The target is a DUF3764 domain-containing protein from Alphaproteobacteria.

Target sequence: MIATFSFKISNSFDEWAAFYDNDISEKKDLLESLSIKPMFRASNVDAPDEVIICWETPNREIIEEFMAQNEANIAQSGHIIESTTLKFFQHS

Starting nanobody, numbered sequentially along the chain: QVQLVESGGGLVQAGGSLRLACIASGRTSSIFATAWFRQAPGKEREFVAAITRVLGFTYYGESVKGRFTISRDNAKNTVYLQMNRLKPEDTAVYFCAALEKFTWGIHRPERYDFWGQGTQVTVSS

Modelled complex:
Amino acid sequence: MIATFSFKISNSFDEWAAFYDNDISEKKDLLESLSIKPMFRASNVDAPDEVIICWETPNREIIEEFMAQNEANIAQSGHIIESTTLKFFQHS
Amino acid sequence: QVQLVESGGGLVQAGGSLRLACIASGRTSSIFATAWFRQAPGKEREFVAAITRVLGFTYYGESVKGRFTISRDNAKNTVYLQMNRLKPEDTAVYFCAALEKFTWGIHRPERYDFWGQGTQVTVSS
């Protein structure tokens, strides 16, 4: 199952991405234990303050509870929490 | 649709303990998180504790951290609040609430979709 997060950032994409990449690296063992696989991050070419993240996950509940657990940390990255749209997609 | 029924409230002396239960019925598999809030007369509702359904992550308000423990029994669709070392300022109506869909701000009462009727907890000095 694929989870996508679309959101606005209050900083630059490079600044946000540096925090994100470091956070993913620090949480590698936790993400593996939950079977979460980060796939990509990107910015919107027409709206550089909009970011999309894509993760593979066993189910939606793991992603939702992980995000709730990490809300304070995520807020420190420049991610504007209230702008977040979370969607789940089935693999073909 | 989720329905919540609280139990276990009552009168207890300061320093005592109580255990509240919140029993959920209906579409309980749709619950993302269950929380306890409390409201004393003339005060706004205060976040007490929350627990997520699947992974069981726990959250506590600062005034209860270290004294209260939230837990869940998913087989019984029940969430418990163990309240130890109770103080007169813990006197309030305690409400169980359920959050059906993931959202930010698990401590914010306006995020919660379903509410129980409340159970009175009174701590005498």
């Amino acid at each position: 199952m694929i989870a996508t997060f679309s959101f606005k950032i209050s900083n630059s994409f490079d600044e946000w991405a540096a925090f994100y990449d470091n956070d993913i690296s620090e949480k590698k063992d936790l993400l593996e234990s939950l079977s979460i696989k980060p796939m990509f991050r990107a910015s919107n070419v027409d709206a550089p303050d909009e970011v999309i993240i894509c993760w593979e996950t066993p189910n939606r509940e793991i992603i939702e509870e992980f995000m709730a657990q990490n809300e304070a940390n995520i807020a420190q990255s420049g991610h504007i929490i209230e702008s977040t749209t979370l969607k789940f997609f089935q693999h073909s | 649709q989720v329905q919540l029924v609280e139990s276990g409230g009552g009168l207890v002396q300061a320093g005592g303990s109580l255990r509240l239960a919140c029993i959920a019925s209906g579409r309980t598999s749709s619950i993302f998180a269950t929380a306890w809030f409390r409201q004393a007369p003339g005060k706004e509702r205060e976040f007490v504790a929350a627990i997520t359904r699947v992974l069981g992550f726990t959250y506590y308000g600062e005034s209860v951290k270290g004294r209260f423990t939230i837990s869940r029994d998913n087989a019984k669709n029940t969430v418990y609040l163990q309240m130890n070392r109770l103080k007169p300022e813990d006197t309030a109506v305690y409400f169980c609430a359920a959050l059906e869909k993931f959202t930010w701000g698990i401590h914010r009462p306006e995020r919660y979709d379903f509410w129980g009727q409340g159970t009175q907890v009174t701590v005498s000095s």

All structures and outcomes here are computed predictions, and none is confirmed by experiment.

## Design 1: Val54Ile and Leu55Ile

Introduced into the starting nanobody's CDR2, Val54Ile and Leu55Ile produce no net change in predicted binding. Ile54 adds packing against target Glu65, while Ile55 meets target Leu34, Ile62 and Glu65 as leucine does. Elsewhere, binder Phe57 gains target Phe66, Phe102 loses target Leu86, and Arg111 loses its salt bridge to target Glu82. These shifts may cancel, and the starting sequence remains the current lead.

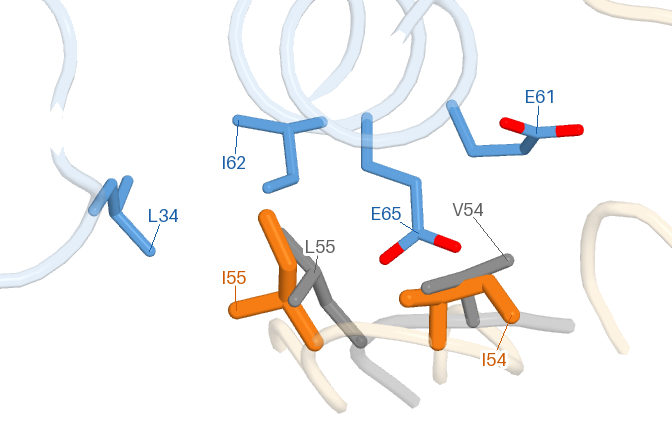
Val54Ile and Leu55Ile, with old side chains in gray, new ones in orange, and target Leu34, Glu61, Ile62 and Glu65 in blue. Each close-up shows one of several predicted models, with close polar atoms joined by dashes; some don't hold up in repeat predictions, and the text doesn't count them.

## Design 2: Thr52Arg

Predicted binding for the Thr52Arg variant is far weaker than for the current lead. In CDR2, Thr52 packs against and hydrogen-bonds to target Glu65, but the arginine variant has no reliable placement on the target. Although its charge complements glutamate, arginine is probably too long for this spot.

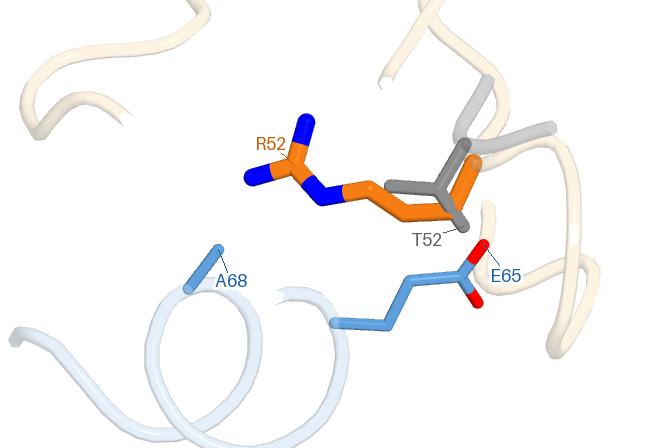
Thr52Arg with target Glu65 and Ala68.

## Design 3: Arg108Lys

When Arg108Lys is introduced into CDR3, modelled binding holds steady. Arg108 forms a salt bridge with target Glu82, whereas lysine makes no lasting contact, suggesting that this bridge contributes little. The current lead is unchanged.

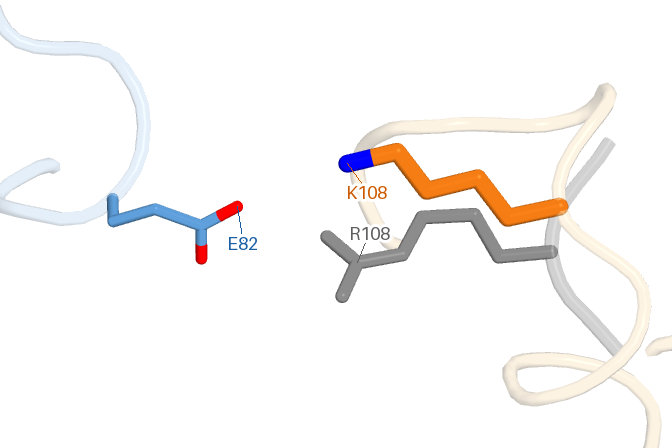
Arg108Lys with target Glu82.

## Design 4: Phe57Ile and Arg111Tyr

Expected affinity with Phe57Ile in CDR2 and Arg111Tyr in CDR3 is compromised. Ile57 still lies against target Glu65 and Gln69, though with less surface than a ring offers. Tyr111 gives up the salt bridge to target Glu82, and binder Phe32 loses target Ala68. Either replacement could be responsible, and neither is kept.

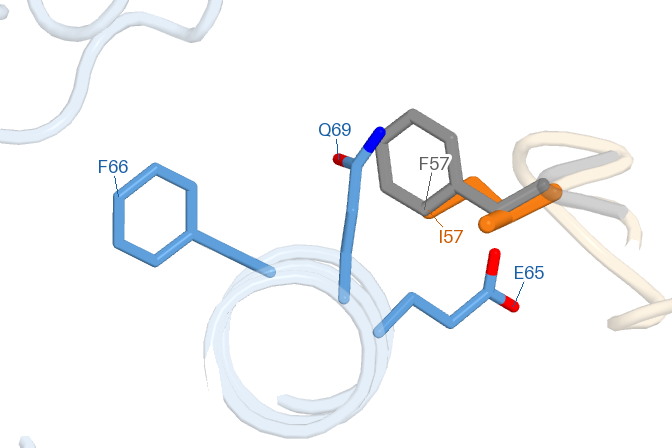
Phe57Ile with target Glu65, Phe66 and Gln69.

## Design 5: Leu55Ile and Glu100Thr

Introduced into the current lead, Leu55Ile and Glu100Thr produce a predicted gain in binding. Ile55 preserves leucine's contacts, and neighbouring Val54 now packs against target Glu65. Position 100 in CDR3 has no stable target contact before or after, but removing a negative charge may help against a glutamate-rich surface. Neither replacement is tested alone, so they go forward together as the current lead.

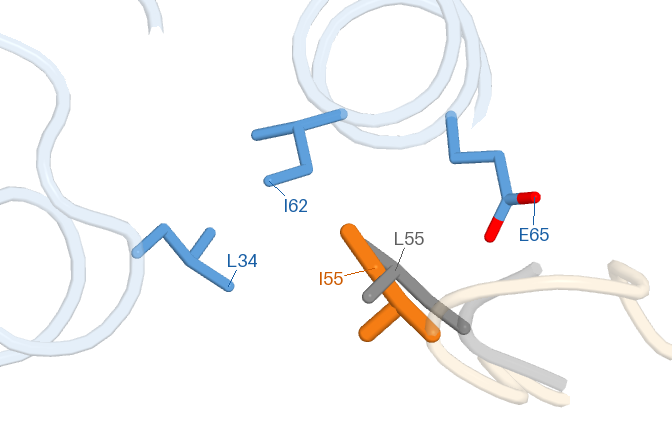
Leu55Ile with target Leu34, Ile62 and Glu65.

## Design 6: Val54Pro

Modelled binding for the Val54Pro variant is weaker than for the current lead. Proline keeps valine's contact with target Glu61 but loses the packing and backbone hydrogen bond to target Glu65, consistent with its lack of a backbone NH. Binder Gly56 and Phe57 gain backbone bonds to that glutamate, apparently without making up the loss. Valine stays.

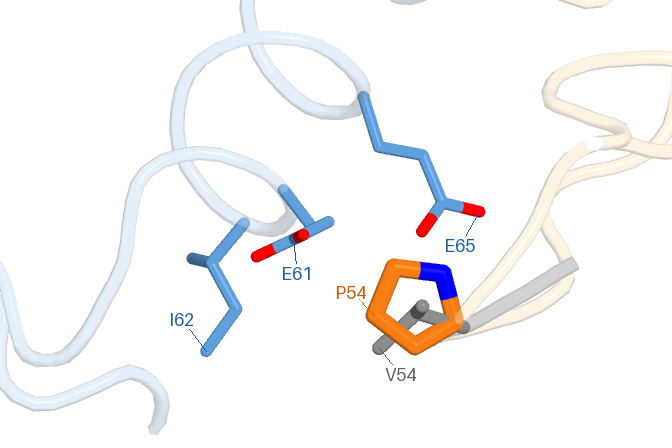
Val54Pro with target Glu61, Ile62 and Glu65.

## Design 7: Arg108Leu and Pro109Glu

When Arg108Leu and Pro109Glu are introduced into CDR3, predicted binding improves. Arg108 only grazes target Glu82 in the current lead, and Pro109, Leu108 and Glu109 have no persistent target contacts. The contacts do not explain the gain, though an effect on loop shape is possible. Both replacements join the current lead.

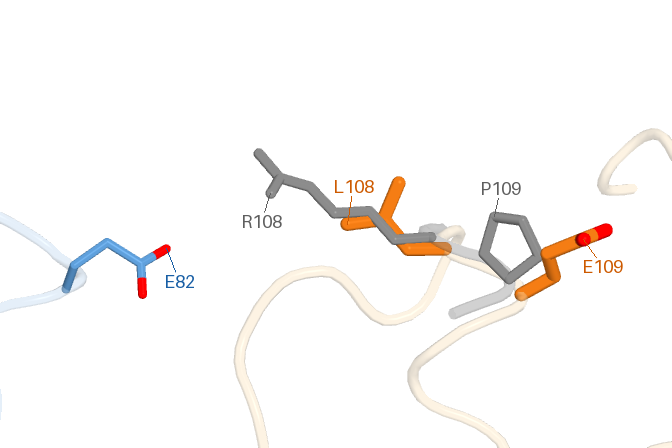
Arg108Leu and Pro109Glu with target Glu82.

## Design 8: Thr52Asn

Expected affinity with Thr52Asn is improved. Asparagine packs against target Glu65 without threonine's hydrogen bond, and binder Tyr59 gains packing against target Ala68. A compact polar residue without threonine's branch next to the backbone may let CDR2 settle more closely on the helix. Asn52 enters the current lead.

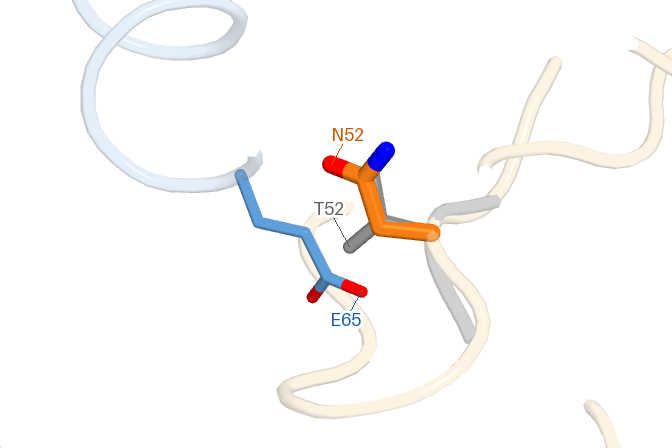
Thr52Asn with target Glu65.

## Design 9: Ile55Pro and Gly56Phe

Introduced into the current lead, Ile55Pro and Gly56Phe produce a large predicted loss in binding, leaving no dependable bound arrangement. Ile55 ordinarily covers target Leu34 and Ile62 and bonds through its backbone to target Glu65, which Gly56 only brushes. Proline cannot donate that bond, and phenylalanine adds bulk where glycine allows a tight turn. Either could disrupt CDR2.

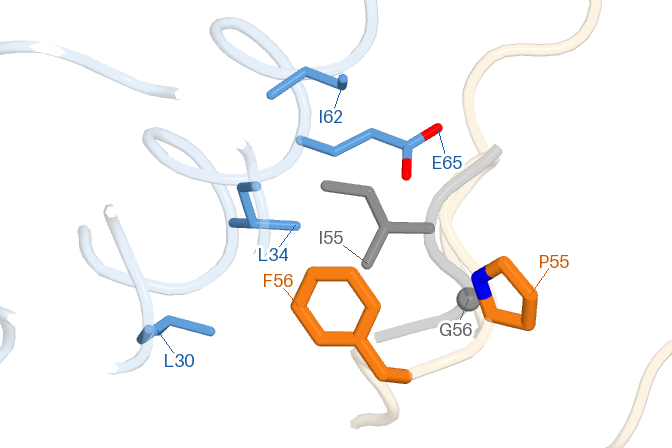
Ile55Pro and Gly56Phe laid onto the earlier design's pose, with target Leu30, Leu34, Ile62 and Glu65.

## Design 10: Asn52Leu and Phe57Trp

Computed binding for the Asn52Leu and Phe57Trp variant is much weaker than for the current lead. Leu52 still meets target Glu65, and Trp57 extends phenylalanine's reach to target Leu34 and Phe66. Binder Tyr59 trades its packing on target Ala68 for new hydrogen bonds, while binder Arg53 loses its backbone bond to target Glu65. The combined bulk may displace the loop despite the added contacts.

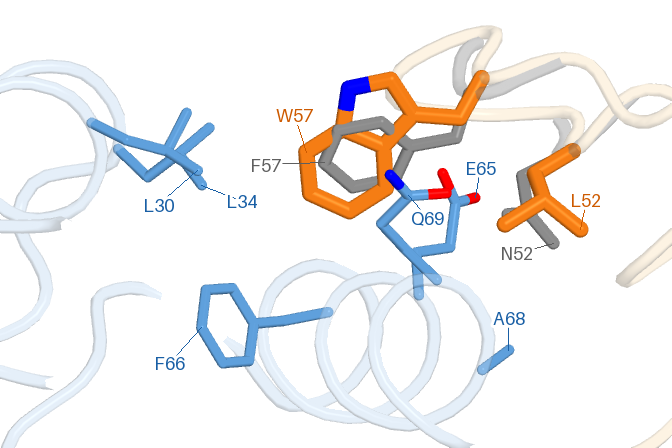
Asn52Leu and Phe57Trp with target Leu30, Leu34, Glu65, Phe66, Ala68 and Gln69.

## Design 11: Phe102Met and Arg111Tyr

When Phe102Met and Arg111Tyr are introduced into CDR3, predicted binding declines sharply and the complex becomes uncertain. In the current lead, Phe102 rests on target Glu64, Met67 and Ala68, while Arg111 hardly reaches target Glu82. Exchanging a rigid ring for a flexible chain is a plausible cause, but Arg111Tyr also appears in the weaker design 4 and may share responsibility.

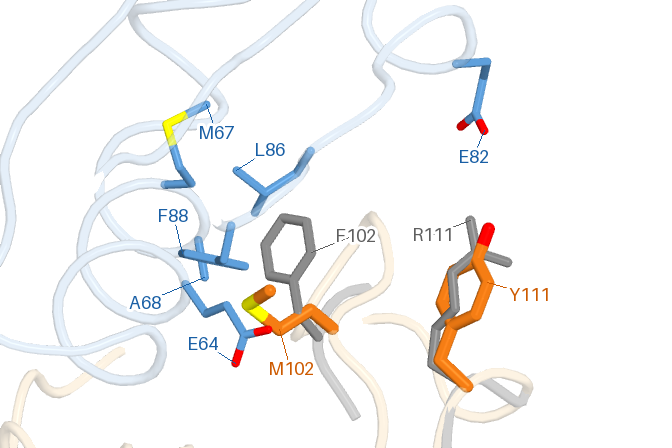
Phe102Met and Arg111Tyr laid onto the earlier design's pose, with target Glu64, Met67, Ala68, Glu82, Leu86 and Phe88.

## Design 12: Phe57Thr

Expected affinity with Phe57Thr is severely compromised. Threonine retains contact with target Gln69 but not Glu65, and binder Ile55 loses target Leu34. The phenyl ring therefore seems both to cover the helix and to support neighbouring packing, which a small polar side chain would do poorly.

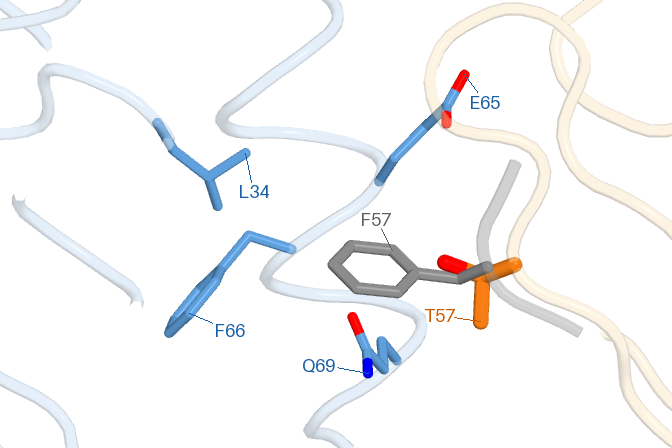
Phe57Thr with target Leu34, Glu65, Phe66 and Gln69.

## Design 13: Asn52His and Tyr59Gln

Introduced into CDR2, Asn52His and Tyr59Gln produce a steep drop in predicted binding. His52 still contacts target Glu65. Gln59 hydrogen-bonds to target Gln69 but lacks tyrosine's packing on Ala68 and Gln69 and its bond to the Gln69 backbone. Binder Thr58 gains a backbone bond to target Gln69, and Trp104 reaches target Ala68. Lost aromatic packing, crowding by histidine, or both may outweigh these additions.

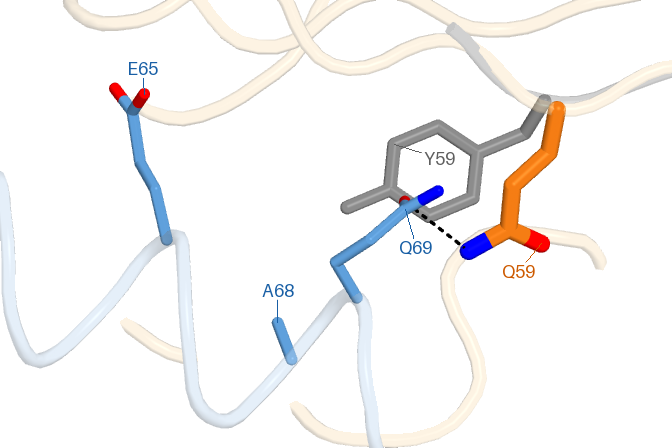
Tyr59Gln with target Glu65, Ala68 and Gln69.

## Design 14: Ile55Phe

Modelled binding for the Ile55Phe variant is far weaker than for the current lead. The ring keeps target Ile62 and Glu65 but exchanges Leu34 for Glu61. Binder Arg53 loses its backbone bond to target Glu65, and Val54 loses its packing there. Phenylalanine appears too large for the hydrophobic spot that accepts leucine or isoleucine.

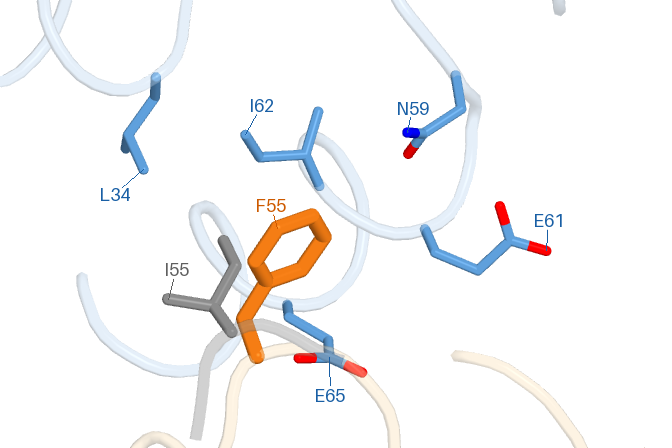
Ile55Phe with target Leu34, Asn59, Glu61, Ile62 and Glu65.

## Design 15: Asn52Ser

When Asn52Ser is introduced into the current lead, predicted binding stays about level. Serine restores a hydrogen bond to target Glu65, while binder Tyr59 loses its packing on target Ala68. Small size and polarity seem to matter more here than that particular bond. Asn52 is retained.

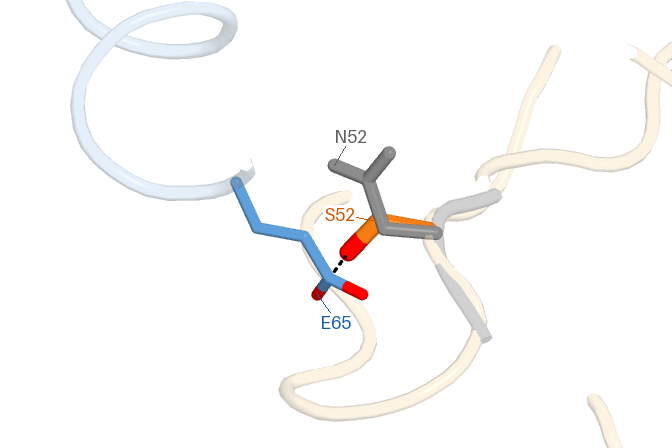
Asn52Ser with target Glu65.

## Design 16: Phe32Asp and Phe57Ile

Expected affinity with Phe32Asp and Phe57Ile is greatly reduced, and no credible binding pose emerges. In the current lead, Phe32 of CDR1 lies across target Glu64, Glu65 and Ala68. Aspartate would remove that packing and place a negative charge beside the glutamates. Ile57 removes another ring from the same helix, so the effects cannot be separated.

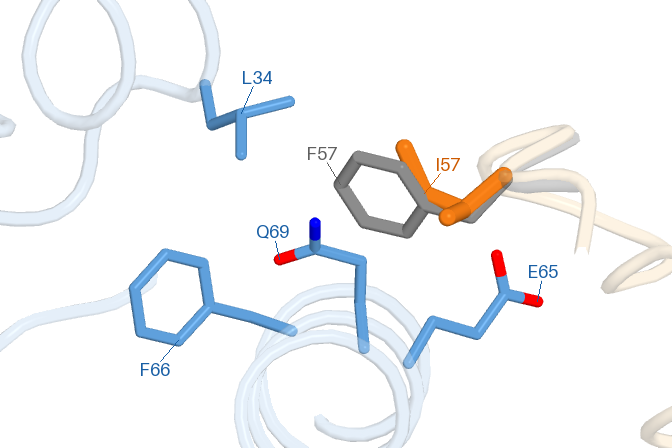
Phe57Ile laid onto the earlier design's pose, with target Leu34, Glu65, Phe66 and Gln69.

## Design 17: Phe57Arg

Introduced into the current lead, Phe57Arg produces a large loss in predicted binding, with no well-defined complex. Arginine could in principle pair with target Glu65, but it lacks the flat nonpolar face that phenylalanine lays against Glu65 and Gln69. As with threonine, the missing ring is a likely cause.

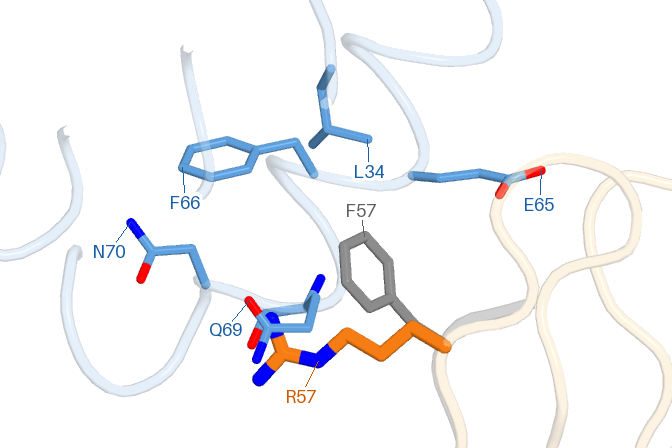
Phe57Arg laid onto the earlier design's pose, with target Leu34, Glu65, Phe66, Gln69 and Asn70.

## What the predictions favor

Design 8 is the best overall, carrying Thr52Asn, Leu55Ile, Glu100Thr, Arg108Leu and Pro109Glu. Its interface is confidently modelled, and its predicted binding is far stronger than that of the starting nanobody.

Final sequence: QVQLVESGGGLVQAGGSLRLACIASGRTSSIFATAWFRQAPGKEREFVAAINRVIGFTYYGESVKGRFTISRDNAKNTVYLQMNRLKPEDTAVYFCAALTKFTWGIHLEERYDFWGQGTQVTVSS

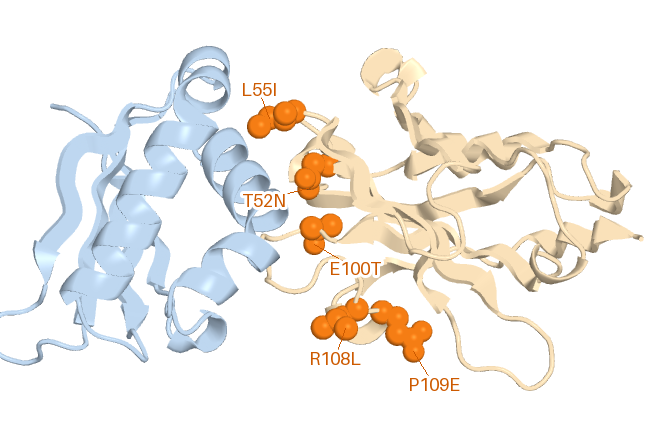
The whole final complex, with the target pale blue, the binder pale orange and side chains that differ from the start as orange spheres.

The predictions favor aromatic packing along the target helix around Glu65, despite its acidity. Binder Phe32, Phe57, Tyr59 and Phe102 cover this surface, with the clearest evidence at Phe57, since the others change only alongside another replacement. Binder Trp104, never varied, packs against target Met67, Glu71, Ile74, Ile81 and Thr84, while the Gly105 backbone bonds to target Glu71.

In CDR2, the backbone of residues 53 to 55 grips target Glu65. The models prefer a small polar residue at 52, particularly asparagine or serine, valine or possibly isoleucine at 54, and isoleucine or leucine at 55 against target Leu34 and Ile62. Salt bridges to target Glu82 appear dispensable, and replacements outside the direct contacts can help.

The predictions argue against proline in this CDR2 turn, bulky residues at 52 or 55, and giving up the aromatic rings. They also discourage placing arginine at 52 or 57 simply because a target glutamate is nearby.